The target is an N-terminal phage integrase SAM-like domain-containing protein from Enterococcus.

Target sequence: SQSTMLFEEFFYKLFLPYYQGKVEERTYKNRLSTFKKNFSYFFKMELRKIRPIDIQKWQNNLLSKYKNSYVRNMYGIFQMSLDQAVVLGLLEKNPAKVIGNVKKRKTTVDFWTKEEFTKVISTFYIDDLY

Starting minibinder: SEPEKFDKAEELIEEASKTFSAFKKAKKKYPADSPEVKKAKKIAAKAQKKLYAYFDENPEMSDVEDFFNQ

This is the structural model for those sequences.
């Protein structure tokens, strides 16, 4: 029954295969050890019993060790994992959405998009090298 | 380490943004074909080349646009 499933079982048996199928293999391999390390906080908690306060304590602990961009990325992955638990019927609602992620940058940065940059570098190379 | 990779990504984003801003300012001040605009464009392009190359080498960070929106 999914009602007593630990986060650890969900993580290894359901989330990691889902994530591996969602991203390129190089991404999966690069992230696996970091996910195990950072998500071990939740491993022995029952999936359905993870409360917003548990998530807030976890996030605050990460913020005491790491800068906002890394914490924001790691929180996003955790939130995605619980979204998948909801999709699979293992959880009624995602408690990570109650707390919310670390705030984004104050201002939008502005530069060429990848598509725009591809055009720019092509023109620049021709004009300046040949 | 992974946290240091994210710190480096932030540095590259800031440099790309700073140099692009300088390029936009040059475009407002000088003709499009001026040496000032061409120089500023090269500096911005070099910064963005480093940024995109870094994200290509480190796929766990997603692409640049997704990095902003997480």

Nothing here is measured in a lab: the structures are computed, and each effect is judged by how a model rates the interface.

## Candidate 1

Binder Lys49, in helix 2, rests against target Phe117. What does K49R do?

Prediction: Computed binding is about the same, so the starting design remains the parent, the best design so far. Arg49 keeps Phe117 and reaches target Leu129, but one long, positive side chain seems no better than another on this hydrophobic surface.

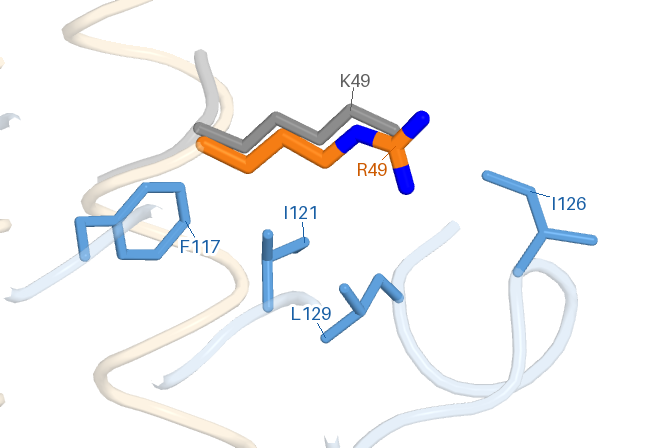
K49R, with the old side chain gray, the new one orange, and target Phe117, Ile121, Ile126 and Leu129 blue. Throughout, dashed lines are the polar contacts of just the one model drawn; the description keeps to bonds found in a majority of the models.

## Candidate 2

In helix 1, binder Glu10 forms a salt bridge with target Arg105. How does E10F fare?

Prediction: Predicted binding is weaker, and the parent stays. Phe10 touches target Ser69, which probably cannot make up for the lost charge pair.

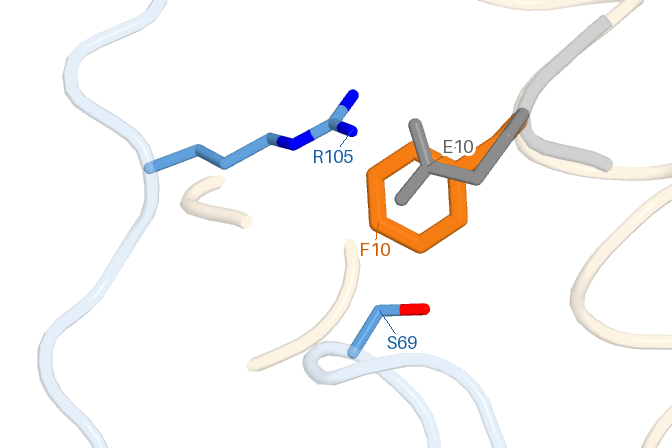
E10F with target Ser69 and Arg105.

## Candidate 3

Binder Pro3 touches target Tyr66 and Tyr70, Ser17 meets target Val109, Lys42 meets target Phe124 and pairs with Asp128, and Pro59 lies against target Arg26. What follows from P3M, S17N, K42V and P59Y?

Prediction: Computed binding goes down sharply, and the set is dropped. Asn17 hydrogen-bonds to the target backbone at Thr108 and Asp110, and Tyr59 shifts to target Thr27. Met3 loses Tyr70 and Val42 loses the salt bridge; either loss may contribute.

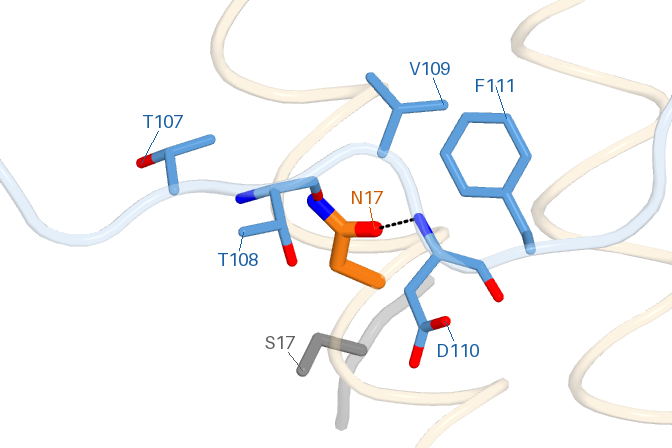
S17N beside target Thr107 through Phe111.

## Candidate 4

What if K49L replaces the binder lysine lying against target Phe117?

Prediction: This candidate is predicted to bind better and becomes the parent. Leu49 still touches Phe117, and an uncharged, hydrophobic side chain likely suits that ring better. The gain comes even though binder Asp56 loses its salt bridge to target Lys114.

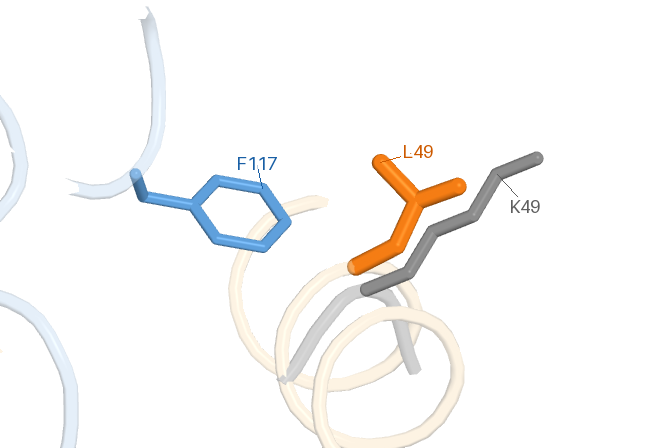
K49L with target Phe117.

## Candidate 5

Binder Glu2 pairs with target Arg31 and hydrogen-bonds to Thr34 and Tyr70, while Pro3 touches target Tyr66 and Tyr70. Binder Phe20 and Gln48 both contact target Phe111 and Trp112. What do E2D, P3K, F20H and Q48N do?

Prediction: Predicted affinity decreases, so the parent stands. Asp2 keeps the salt bridge without those hydrogen bonds, Lys3 loses Tyr70 and Asn48 loses Phe111, while His20 keeps its neighbours. Shorter reach at positions 2 and 48 may be part of the cost.

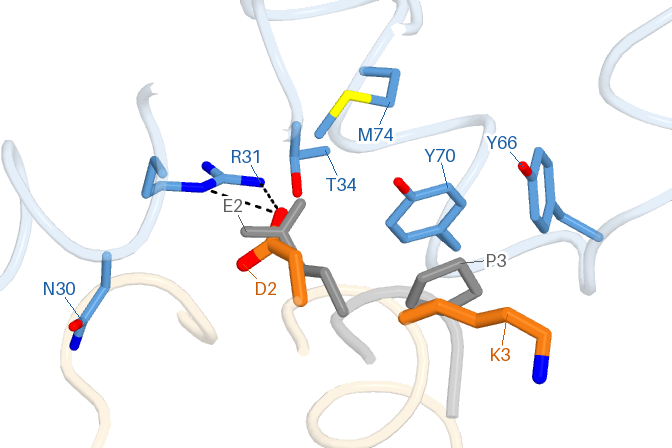
E2D and P3K with target Arg31, Thr34, Tyr66 and Tyr70.

## Candidate 6

Binder Phe20 lies along target Asp110, Phe111 and Trp112, and Lys24 pairs with that aspartate. Binder Phe55 has no stable contact, and Phe67 touches target Ser69. How do F20Y, K24E, F55R and F67I fare?

Prediction: Computed binding goes up, and all four changes carry forward. Tyr20 keeps the same neighbours, while the other three have no lasting hold on the target. Elsewhere, binder Asp63 gains a hydrogen bond to target Tyr19. The benefit may be indirect, and no single change can be credited.

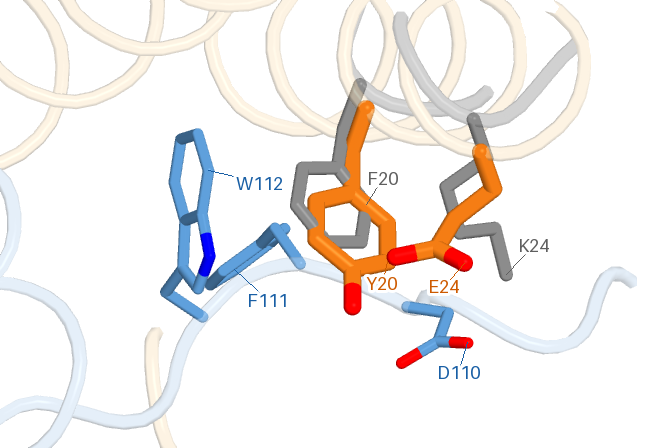
F20Y and K24E with target Asp110, Phe111 and Trp112.

## Candidate 7

Binder Ile13, in helix 1, sits against target Arg105 and Val109. What is the effect of I13V?

Prediction: The candidate is inferior by the score and is set aside. Val13 only grazes target Val109 and Phe111, suggesting that isoleucine's extra carbon helps fill this space.

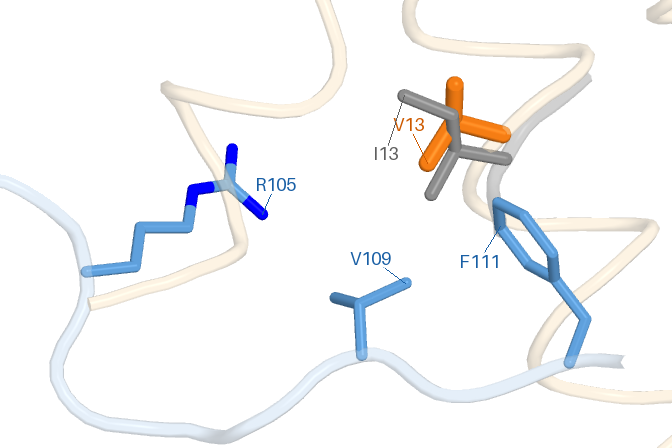
I13V with target Arg105, Val109 and Phe111.

## Candidate 8

Binder Phe6 contacts target Ser69, Tyr70 and Asn73, and Ala16 meets target Phe111. Binder Leu49 and Tyr52 share target Phe117. What comes of F6E, A16S, L49I and Y52W?

Prediction: Predicted binding is far weaker, and the parent is retained. The binder cannot be placed reliably on the target, so no contacts are available to explain the drop.

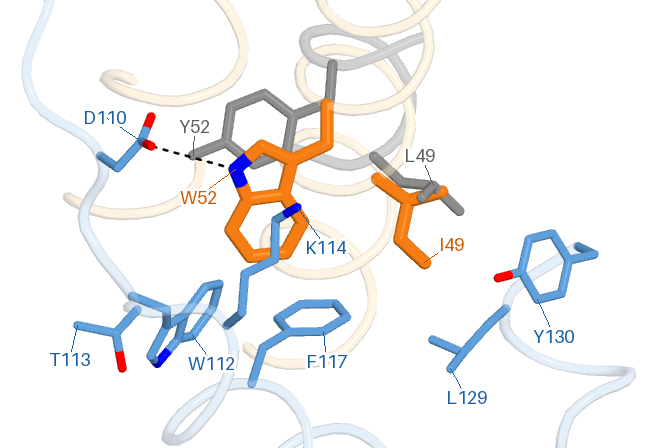
Y52W and L49I with target Trp112, Lys114, Phe117 and Tyr130.

## Candidate 9

Binder Tyr20, in helix 1, covers target Asp110, Phe111 and Trp112. What does Y20W do there?

Prediction: It is predicted to bind worse, so tyrosine stays. Trp20 touches the same residues, but distant binder Asp63 loses target Tyr19 and Arg31. The bulkier ring may shift how the binder sits, though the local contacts do not explain the result.

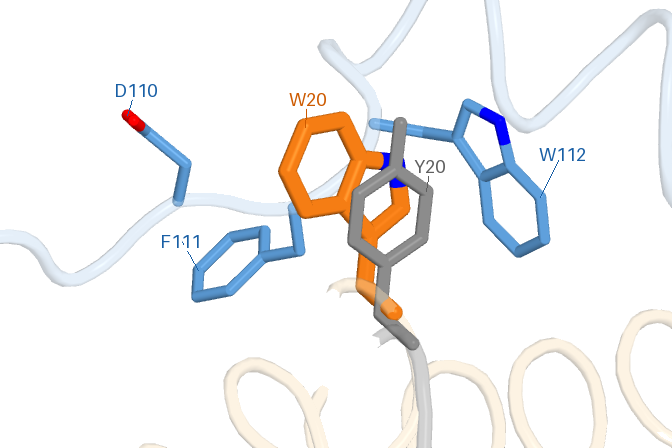
Y20W with target Asp110, Phe111 and Trp112.

## Candidate 10

How does Y20Q fare in place of that same tyrosine on target Asp110, Phe111 and Trp112?

Prediction: Computed binding goes down, and Tyr20 is kept. Gln20 touches target Val109 and Phe111 but leaves Asp110 and Trp112. A flexible amide probably covers this stretch less well than a flat ring.

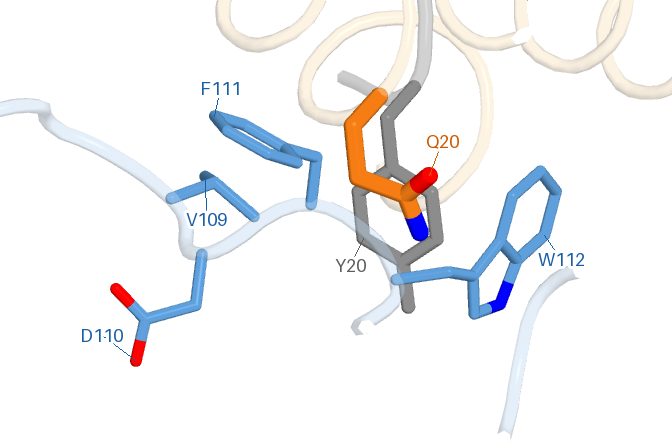
Y20Q beside target Val109 through Trp112.

## Candidate 11

Early in helix 1, binder Phe6 nestles against target Ser69, Tyr70 and Asn73. What happens with F6H?

Prediction: Predicted affinity decreases, and the change is dropped. His6 hydrogen-bonds to Ser69 and still touches the other two, while binder Glu2 loses its hydrogen bond to Tyr70. The site seems to prefer the larger, nonpolar ring.

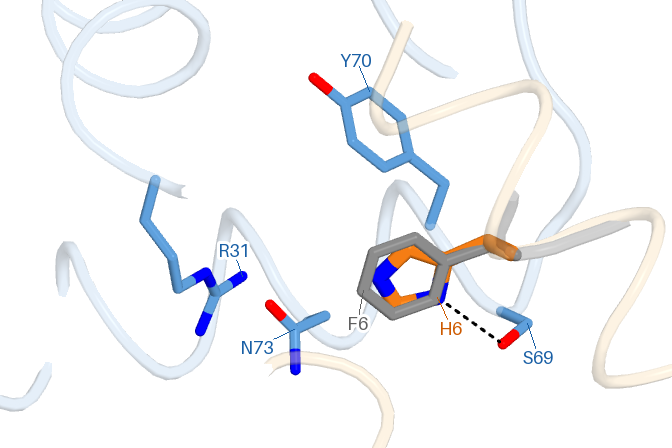
F6H with target Arg31, Ser69, Tyr70 and Asn73.

## Candidate 12

In the parent, binder Leu49 touches target Phe117 and Tyr130. What does L49Y bring?

Prediction: Predicted binding is stronger, making this the new parent. Tyr49 lies against target Ile121 and Leu129 instead, and binder Lys46 gains a hydrogen bond to the backbone of target Tyr130. Taken with lysine, arginine and leucine, this suggests that the patch favors a large, uncharged side chain.

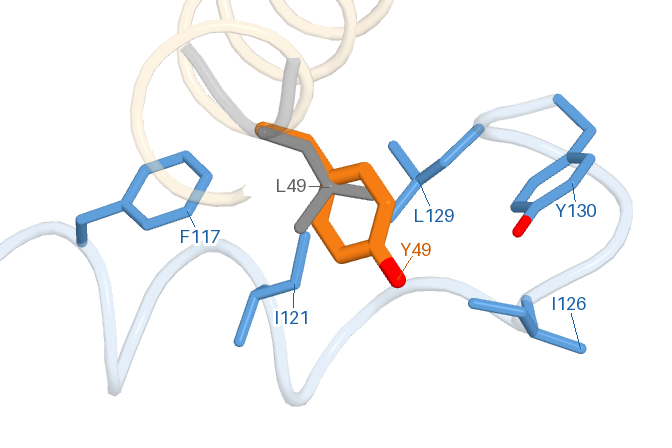
L49Y with target Phe117, Ile121, Leu129 and Tyr130.

## Candidate 13

Binder Ile13 meets target Arg105 and Val109. Binder Tyr20, Gln48 and Leu51 all touch target Phe111, and Gln48 hydrogen-bonds to the backbone of target Trp112. What results from I13L, Y20F, Q48K and L51W?

Prediction: The candidate is far inferior by the score and is discarded. Phe20 keeps its neighbours, but Leu13 merely brushes Phe111, Lys48 loses both that ring and the backbone bond, and Trp51 has no stable contact. Looser packing around Phe111 is a plausible shared cause.

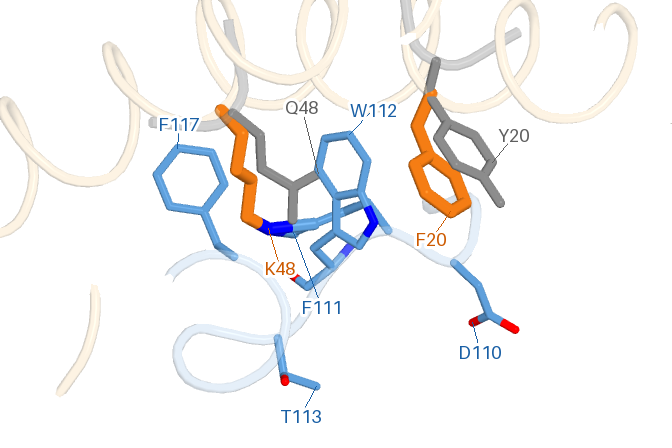
Q48K and Y20F with target Asp110, Phe111, Trp112 and Phe117.

## Candidate 14

Binder Glu2 and Glu65 form salt bridges with target Arg31 and Arg72, respectively. Binder Phe6 meets target Ser69, Tyr70 and Asn73, and Phe68 skims target Arg105 and Phe111. What do E2L, F6M, E65H and F68Q do?

Prediction: Computed binding goes down steeply, leaving the parent in place. Met6 keeps its neighbours and Gln68 hydrogen-bonds to Ser69 and Arg72. Leu2 and His65 give up their salt bridges, which likely accounts for some of the drop.

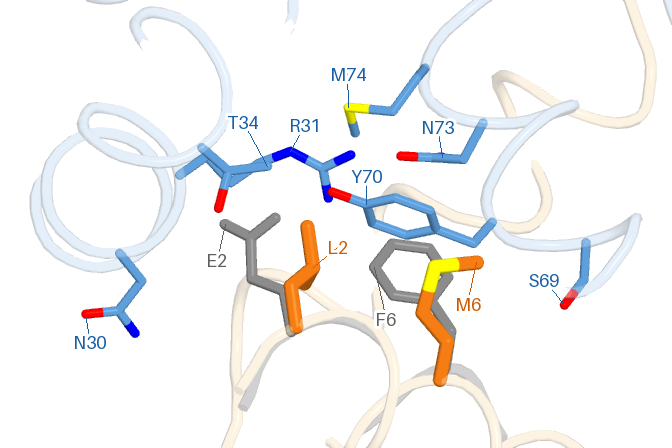
E2L and F6M with target Arg31, Thr34, Ser69, Tyr70 and Asn73.

## Candidate 15

Binder Glu2 pairs with target Arg31 and shares target Tyr70 with binder Phe6. In the binder's tail, the Asp66 backbone bonds to target Lys104, and Gln70 brushes target Val109 through Phe111. How do E2S, F6L, D66E and Q70N fare?

Prediction: This set is predicted to bind much worse and is not kept. No trustworthy bound arrangement emerges, so the cause remains open.

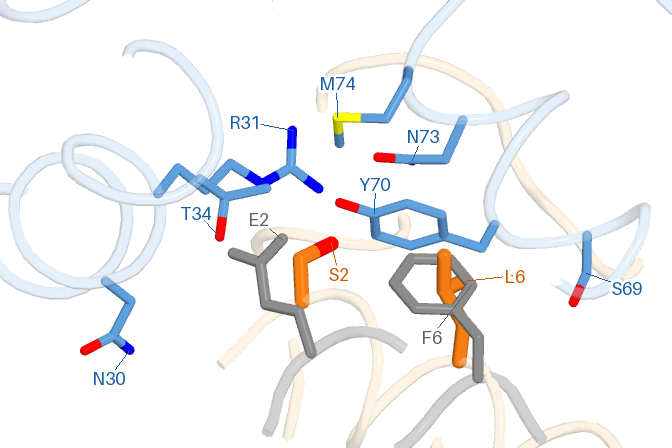
E2S and F6L with target Arg31, Thr34, Tyr70 and Asn73.

## Candidate 16

Glu65, in the binder's tail, makes a salt bridge with target Arg72. What does E65L do alone?

Prediction: Predicted affinity decreases greatly, so glutamate stays. Leu65 finds no steady partner, and contacts shift along both binder helices. The charge pair probably anchors the tail, which would also fit candidate 14.

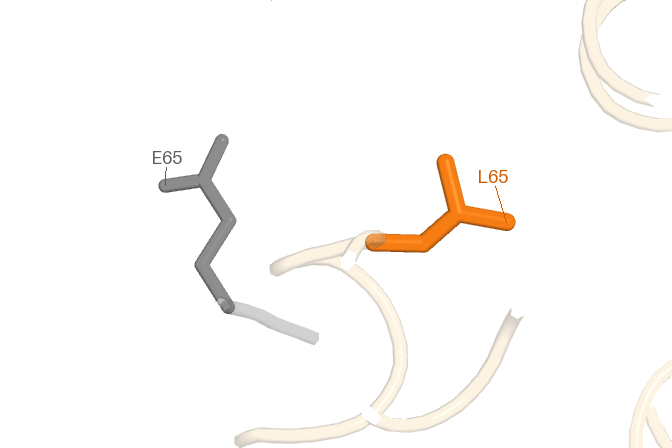
E65L, with the old binder overlaid on the new pose and no target residue near enough to draw.

## Candidate 17

Binder Glu11, in helix 1, has no stable contact with the target. What does reversing its charge with E11K do?

Prediction: Computed binding is essentially unchanged, and the parent stays. Lys11 also lacks a target partner, which likely explains why either charge is tolerated.

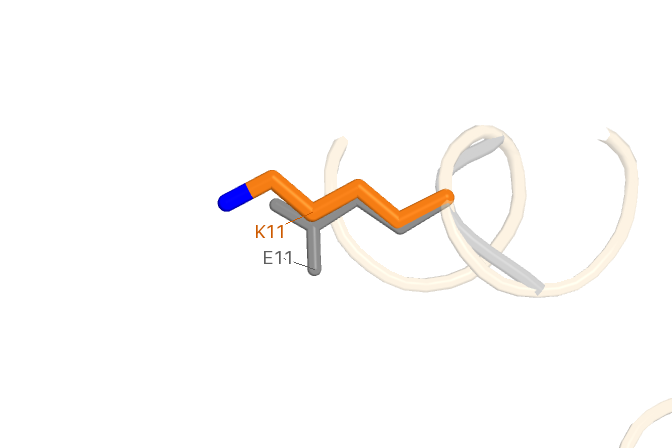
E11K, with no target residue close enough to show.

## What the predictions favor

The best design is candidate 12, which is predicted to bind far better than the start. It carries F20Y, K24E, K49Y, F55R and F67I.

Final sequence: SEPEKFDKAEELIEEASKTYSAFEKAKKKYPADSPEVKKAKKIAAKAQYKLYAYRDENPEMSDVEDIFNQ

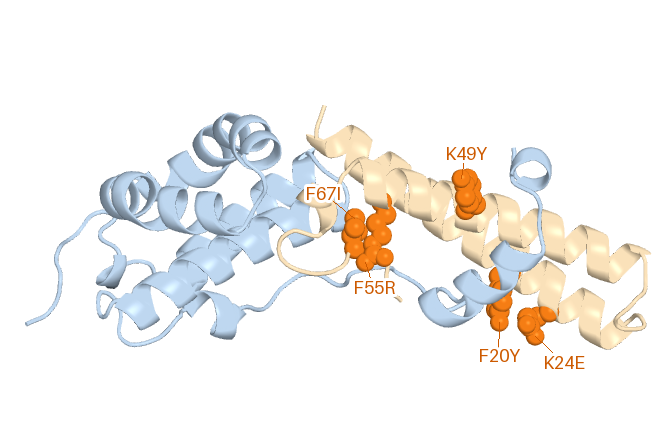
The final complex, with the target pale blue, the binder pale orange and the side chains that differ from the start as orange spheres.

On binder helix 1, the predictions favor phenylalanine at position 6 against target Tyr70, glutamate at 10 for target Arg105, and isoleucine at 13 against target Val109. Position 20 suits a single aromatic ring along target Asp110 to Trp112, with tyrosine ahead of tryptophan and glutamine.

On helix 2, they favor a large, uncharged residue at 49, with tyrosine against target Ile121 and Leu129 the best tried. In the tail, they strongly favor glutamate over leucine at 65, opposite target Arg72. Binder Glu2, Lys42 and Gln48 also look worth keeping for their bonds to target Arg31, Asp128 and the Trp112 backbone, though that evidence comes only from grouped changes.

The predictions argue against trading the salt bridges at binder positions 10 and 65 for hydrophobic side chains, shortening Ile13, or making Phe6 more polar.